# Designing a minibinder for an Rv0428c-like SH3 domain

A proline at the head of a run of four marks this site, where a loop leaves strands rich in charged and small nonpolar side chains. The target is the histone acetyltransferase Rv0428c-like SH3 domain-containing protein, possibly just one domain of it.

Target sequence: MRLPEPGRRVVVRYLLPTGQATDALGELLSADAETVVVDGKRGIERIAVADIIAAKEVPPPPAPRRRRSGSGAPPAAG

Starting binder, 79 residues: PSAKDMLAMIYAAKIIIDLVNPQLAKEVTFTATSPKALLKEFKSTVNKYVKKGKISKQDAKSMIEAFKDYVEEYEEEEQ

Structure prediction before any mutation:
Amino acid sequence: MRLPEPGRRVVVRYLLPTGQATDALGELLSADAETVVVDGKRGIERIAVADIIAAKEVPPPPAPRRRRSGSGAPPAAG
Amino acid sequence: PSAKDMLAMIYAAKIIIDLVNPQLAKEVTFTATSPKALLKEFKSTVNKYVKKGKISKQDAKSMIEAFKDYVEEYEEEEQ
């Protein structure tokens, strides 16, 4: 299993107790030999490594850069 | 969003597909220029593969929910 370091965004594909596969997407909070913890929009998910089918890092959503200048900038009539 | 931002989001969409079906991830292309348009294009693409029997309905639902969350996090962080 090839997970990045904690703090990176990941998608983890894993098996539910029903036998169905599902995906968790969010920030990787921790990963050890037994448990992976992902903090996504739907909350924190604790996923047993034994249930993981596949996992990969995804690019983070681009953090919007708030411009201090440009249209509407406070120190200049925008 | 910038073209660079859109490319990053498109790459994330392809990663989600890759975990389900790596062959399809290599074939898929996205042309959307906004996050919401990309989400619509992603849903359409995944549902197309469901009709072709390449992705299960359950996998499609999970993939769409995951990418929807990704797109919504971008929209929410744009203040």

The binder meets the target with helices 1 and 4. However plausible they seem, all structures and binding effects here are computed, not measured. Each variant is made from, and compared with, the best design so far, called the template.

1. What does S62Y do in binder helix 4? Prediction: the variant is far less likely to bind, by the model. Binder Ser62 hydrogen-bonds to target Thr22 and Asp23, including the Asp23 backbone, whereas tyrosine merely rests against Thr22. The ring probably carries its hydroxyl too far out to replace these short-range bonds. The starting design remains the template.

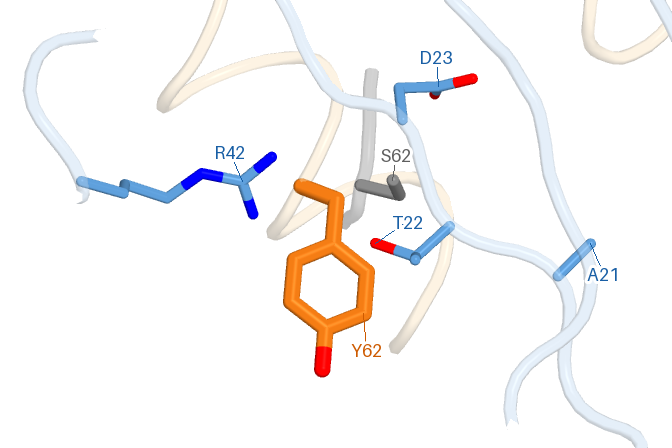
S62Y beside target Thr22 and Asp23, with the old side chain gray, the new one orange and target residues blue. Here and below, any dashes link polar atoms that lie close in one sampled model; the discussion ignores those that don't recur across predictions.

2. How do Q58N, E65R and E77A, all in helix 4, fare together? Prediction: the modelled interface improves. Binder Asn58 still touches target Gln20, but hydrogen-bonds to the target's Ala21 backbone instead. Binder Arg65 lies against target Arg42 despite their like charges, and Ala77 retains the contact with target Pro64. The backbone bond may help, but no substitution can be credited alone. All three enter the template.

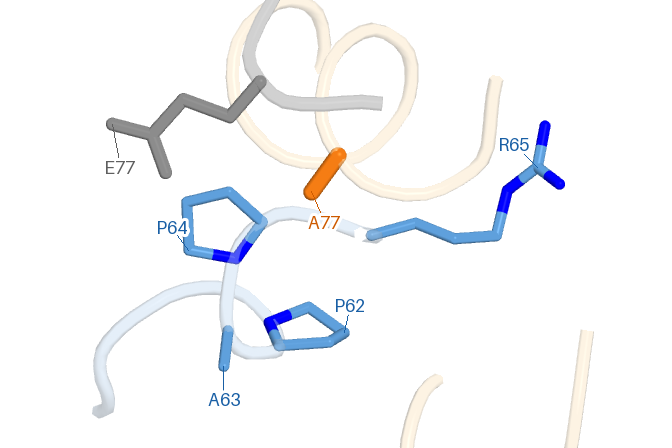
E77A near target Pro62, Ala63, Pro64 and Arg65.

3. What follows from D18G in helix 1? Prediction: the modelled interface is about as good as before. Glycine gives up the aspartate's salt bridge to target Lys56 and makes no lasting contact of its own, which suggests that this bridge adds little here. The template keeps Asp18.

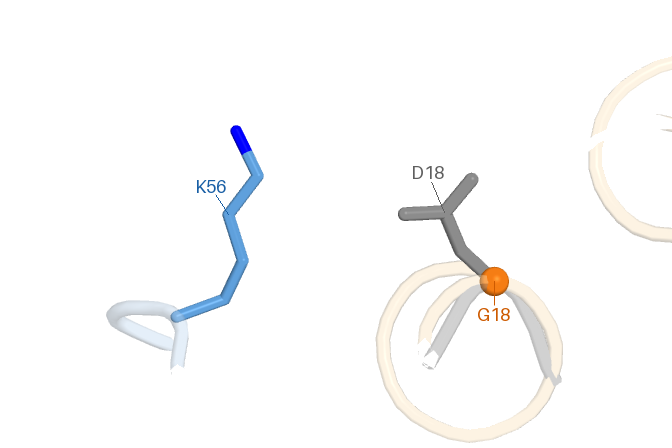
D18G with target Lys56.

4. Does E73M in helix 4 change the outlook? Prediction: the variant is about equally likely to bind, by the model. Binder Glu73 pairs with target Arg9 and touches Lys41. Methionine loses the charge pair but lies along target Gly40 and Lys41, so its flexible chain may recover in packing what it loses in attraction. The substitution is not kept.

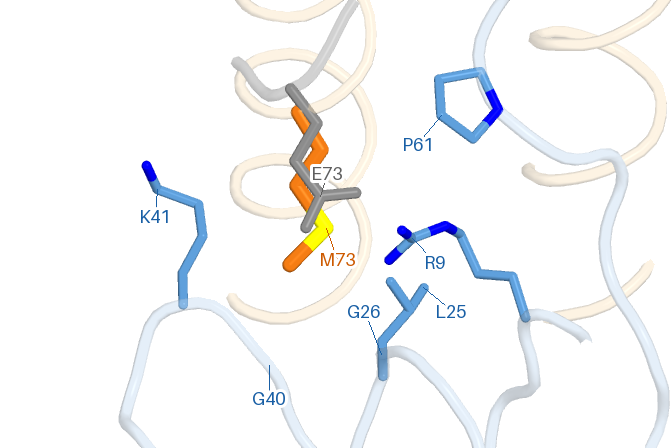
E73M among target Arg9, Gly40, Lys41 and Pro61.

5. What is the effect of Y74W, late in helix 4? Prediction: the design is expected to bind better. Tyrosine reaches target Pro62, while tryptophan covers both Pro61 and Pro62, and binder Tyr70 gains contact with target Val58. Aromatic faces stack well against proline rings, and the broader indole plausibly suits a row of them. Trp74 joins the template.

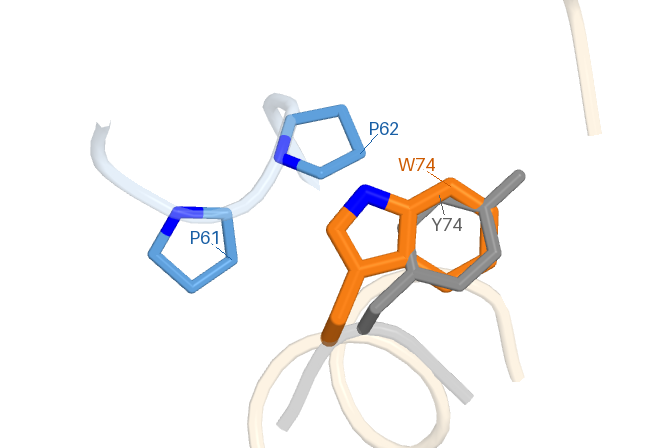
Y74W beside target Pro61 and Pro62.

6. How does helix 1 take A8K with D18E? Prediction: binding becomes more likely, by the model. Binder Lys8 touches target Pro59, as alanine does. Glu18 preserves the salt bridge to target Lys56 and, being longer, also lies against that side chain. Added reach at either position could be responsible, and both substitutions are carried forward.

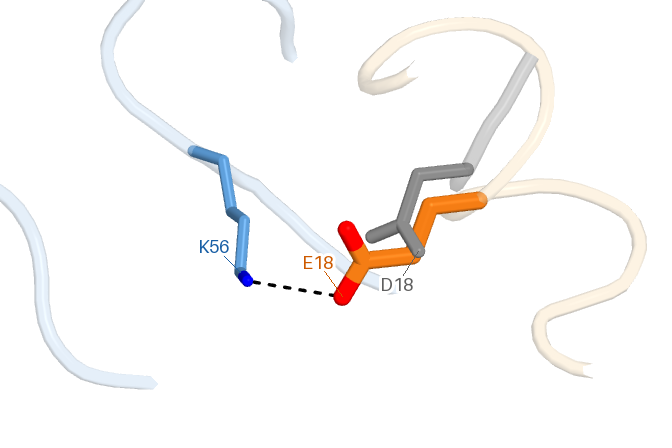
D18E with target Lys56.

7. What happens with N58E and A77E in helix 4, plus Q79E at the binder's end? Prediction: the modelled interface deteriorates sharply. Binder Glu58 stays against target Gln20 but loses the bond to the Ala21 backbone. Glu77 only grazes the target loop where alanine rests on Pro62, and Glu79 loses a faint contact with target Arg65. The lost bond, looser packing or added negative charge could each contribute. None is kept.

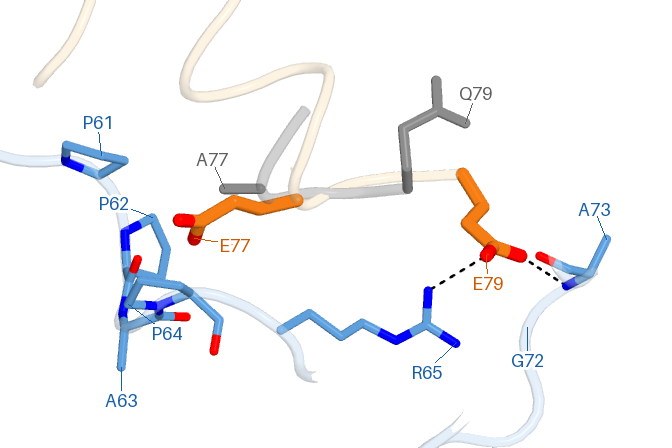
A77E and Q79E near the target stretch from Pro61 to Arg65.

8. What about K54L, in a binder loop? Prediction: the design is expected to bind much as before. Neither lysine nor leucine makes steady contact with the target from here, which probably explains the indifference. The template retains Lys54.

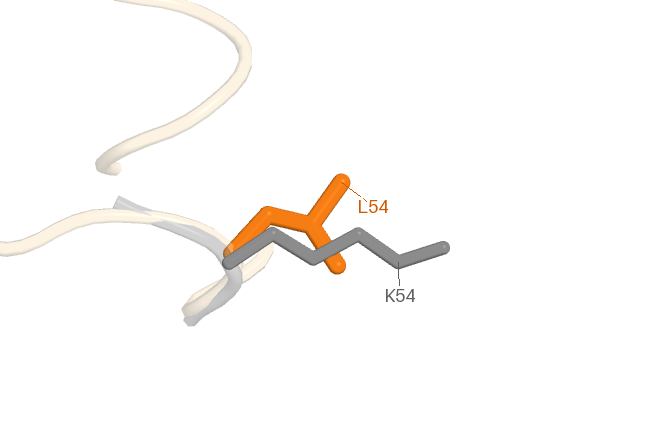
K54L, with no target residue close enough to draw.

9. How do K8Y and A12V in helix 1 combine with E73W in helix 4? Prediction: the model makes binding far less likely. Binder Tyr8 adds target Pro62 to its contacts and Val12 adds target Pro59, while Trp73 leans on target Arg9 without the former salt bridge. Elsewhere, binder Leu19, Tyr70 and Trp74 lose packing against target Lys56, Pro59 and Pro60, respectively. The combined bulk may unseat the helices, and the template stands.

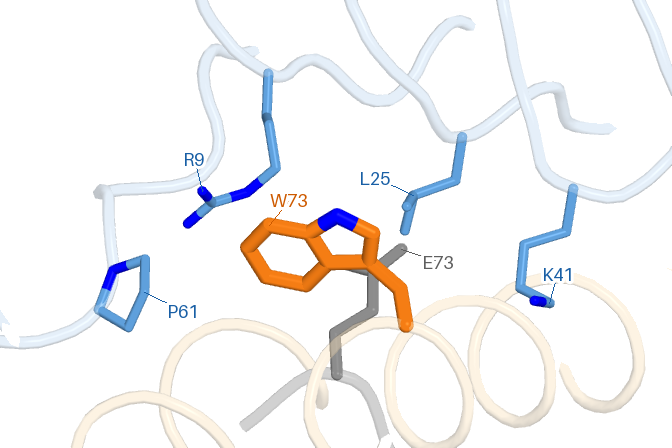
E73W among target Arg9, Leu25, Lys41 and Pro61.

10. What does A12L do in helix 1? Prediction: the variant is expected to bind worse. Leucine touches target Val58 just as alanine does, but binder Tyr70 loses its packing against target Val58 and Pro59, and Leu19 parts from target Lys56. The larger side chain seems to act as a wedge. It is not adopted.

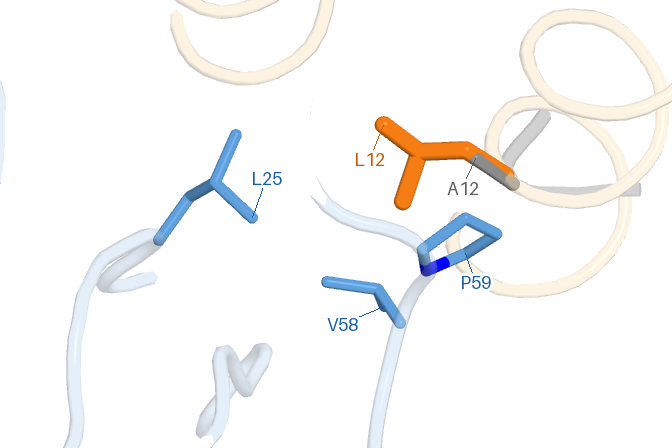
A12L near target Leu25, Val58 and Pro59.

11. Where do L19V in helix 1 and E78Q in helix 4 lead? Prediction: the modelled interface deteriorates. Binder Leu19 nestles among target Val11, Arg13, Ala54, Ala55 and Lys56, and the shorter valine misses Ala55. Binder Trp74 and Ala77 also lose some proline contact. Position 78 has no steady partner either way, making L19V the likelier cause, though it is not isolated. Both are dropped.

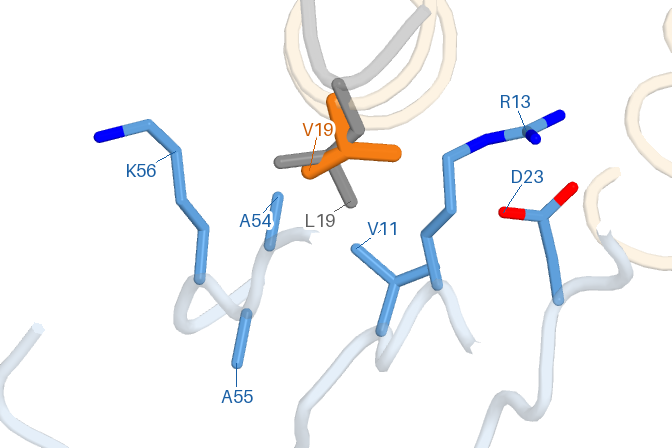
L19V among target Val11, Arg13, Ala54, Ala55 and Lys56.

12. How does A12V fare on its own? Prediction: it is less likely to bind, by the model. Valine reaches target Pro59 as well as Val58, but binder Tyr70 loses both its contact with Val58 and its hydrogen bond to the Pro59 backbone. Binder Leu19 again leaves target Lys56. As with leucine, extra volume appears to displace other contacts, and the template is unchanged.

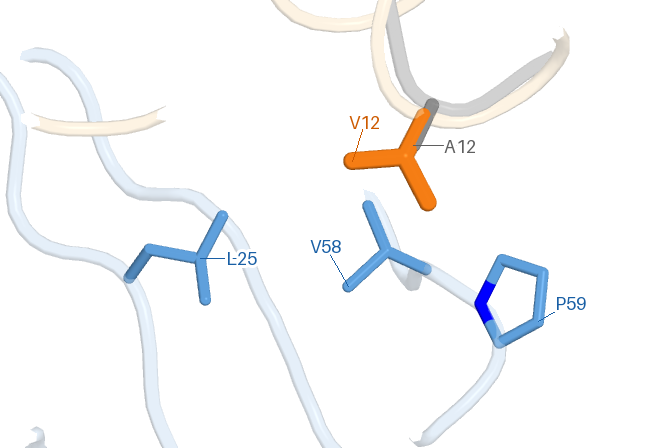
A12V near target Leu25, Val58 and Pro59.

13. What does A12K bring to the same position? Prediction: the design is expected to bind far worse. The model cannot place this variant reliably, so no new contacts can be described. Since binder Ala12 faces target Val58, a reasonable inference is that a long, charged side chain fits poorly in this close, nonpolar spot. Lysine is not kept.

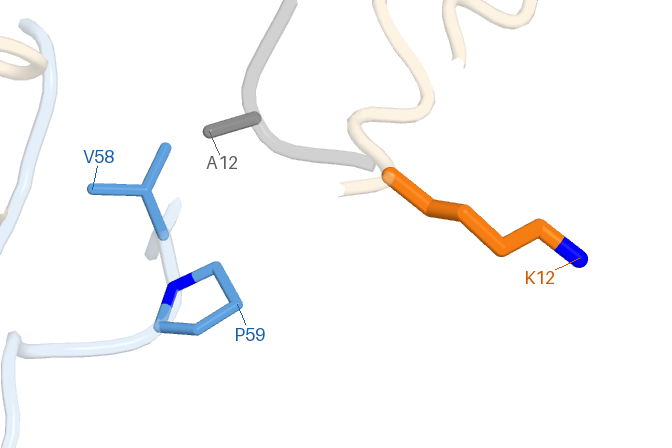
A12K, with the variant laid onto the template's pose, near target Val58 and Pro59.

14. What results from K8I in helix 1 with A66G and W74V in helix 4? Prediction: the modelled interface deteriorates greatly. Binder Trp74 spans target Pro60, Pro61 and Pro62, whereas valine reaches only Pro61. Binder Ile8, Asp5 and Met9 pick up target Pro62, while Ala12 and Tyr70 lose target Val58, suggesting a shifted fit. Binder position 66 hardly meets the target either way, though glycine could loosen its helix. Losing the indole is a plausible but unproven cause, and all three are discarded.

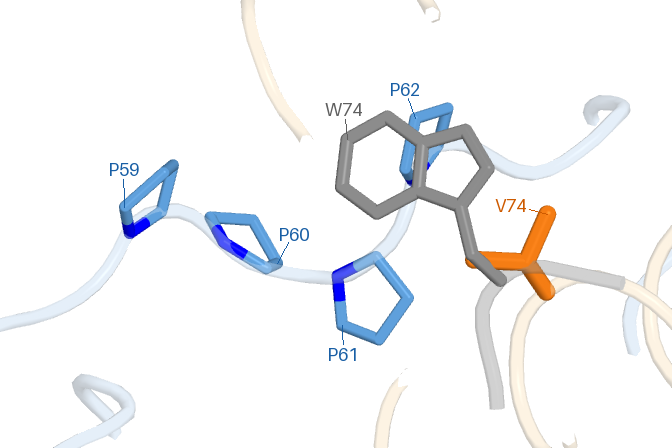
W74V beside target Pro59, Pro60, Pro61 and Pro62.

15. What is the effect of A12G in helix 1? Prediction: the variant is more likely to bind, by the model. Alanine sits against target Val58, while glycine only skims Val58 and Pro59, so the contacts alone do not explain the gain. Taken with valine, leucine and lysine, the result suggests that less bulk here lets the helix settle more comfortably. Gly12 enters the template.

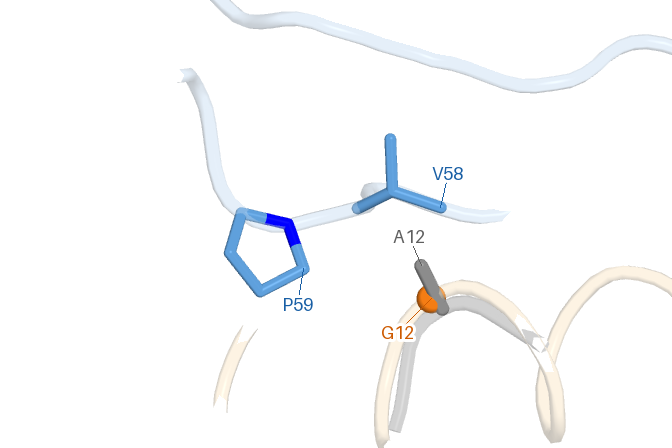
A12G near target Val58 and Pro59.

16. How do L19I in helix 1 and E73Q in helix 4 perform? Prediction: the design is expected to bind much worse. Isoleucine, like valine, branches near the backbone and misses target Ala55. Binder Gln73 replaces the salt bridge to target Arg9 with a hydrogen bond. New contacts, from binder Arg65 to target Thr22 and binder Tyr70 to target Arg9, do not compensate. Because methionine is tolerated at 73, shape at 19 is the stronger suspect, but the two are not separated. Neither is retained.

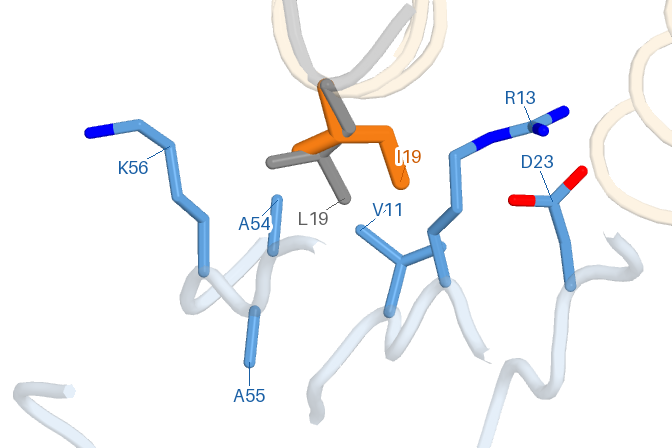
L19I among target Val11, Arg13, Ala54, Ala55 and Lys56.

17. What comes of E18D in helix 1 with R65E and A77V in helix 4? Prediction: by the model, binding is far less likely. Binder Asp18 keeps the bridge to target Lys56, Glu65 turns a like-charge encounter with target Arg42 into a salt bridge, and Val77 touches target Pro61 in addition to Pro62. These contacts look favorable and do not account for the result. The template stays as it is.

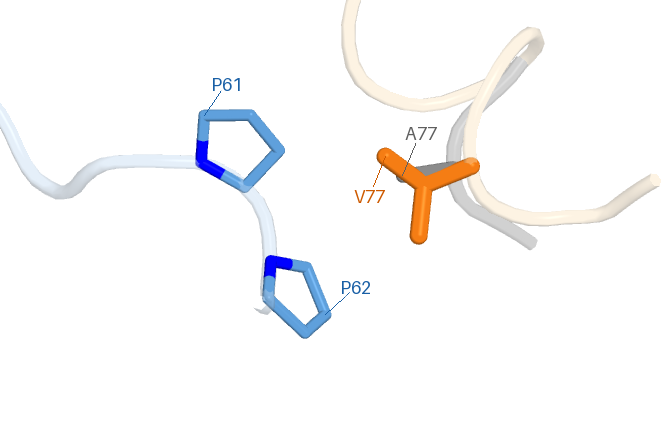
A77V beside target Pro61 and Pro62.

18. What does Y70W do in helix 4? Prediction: the modelled interface deteriorates severely. Both rings lie against target Leu25, Val58 and Pro59, but only tyrosine hydrogen-bonds to the Pro59 backbone. The missing bond, perhaps with crowding from the larger ring, is the likely cost. The binder keeps Tyr70.

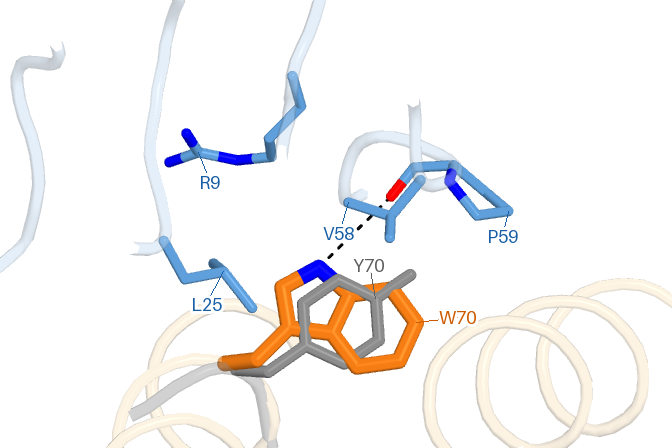
Y70W among target Arg9, Leu25, Val58 and Pro59.

The best design overall is variant 15, which carries A8K, A12G, D18E, Q58N, E65R, Y74W and E77A. It is predicted to bind far better than the starting design, and its interface is modelled with confidence.

Final sequence: PSAKDMLKMIYGAKIIIELVNPQLAKEVTFTATSPKALLKEFKSTVNKYVKKGKISKNDAKSMIRAFKDYVEEWEEAEQ

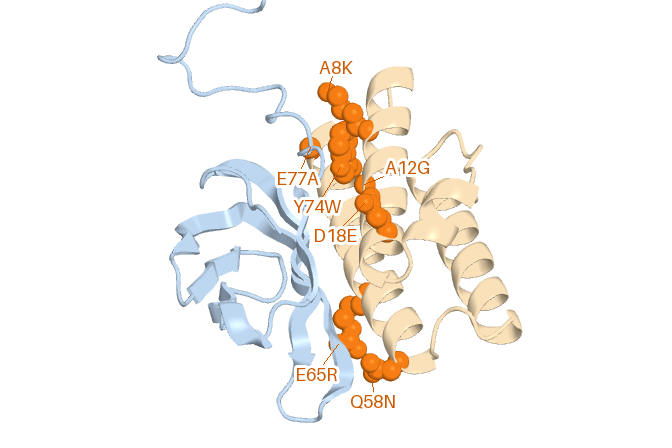
The whole final complex, with the target pale blue, the binder pale orange and side chains that differ from the start as orange spheres.

Along the target's Val58 and proline run, the predictions favor a distinct side chain for each job: a broad tryptophan at binder position 74 to cover the prolines, tyrosine at 70 to combine packing with a backbone hydrogen bond, and glycine at 12, apparently to leave room. On the strands, they favor a small serine at binder position 62, bonded to target Thr22 and Asp23. Leucine at 19, reaching target Ala55, and asparagine at 58, bonded to the target's Ala21 backbone, also look preferable, though that evidence comes from combined substitutions, as does the support for binder Lys8, Glu18, Arg65 and Ala77.

Around these contacts, acidic binder residues 18, 59, 69, 73 and 76 pair with target Lys56, Arg13, Arg42, Arg9 and Lys41, respectively. The bridges removed singly, at 18 and 73, cost little in the model, while the others are untested. Overall, the predictions favor close fit over added bulk, and they weigh against anything larger than alanine at binder position 12, tyrosine at 62, tryptophan at 70 and, less certainly, valine or isoleucine at 19 and a small side chain at 74.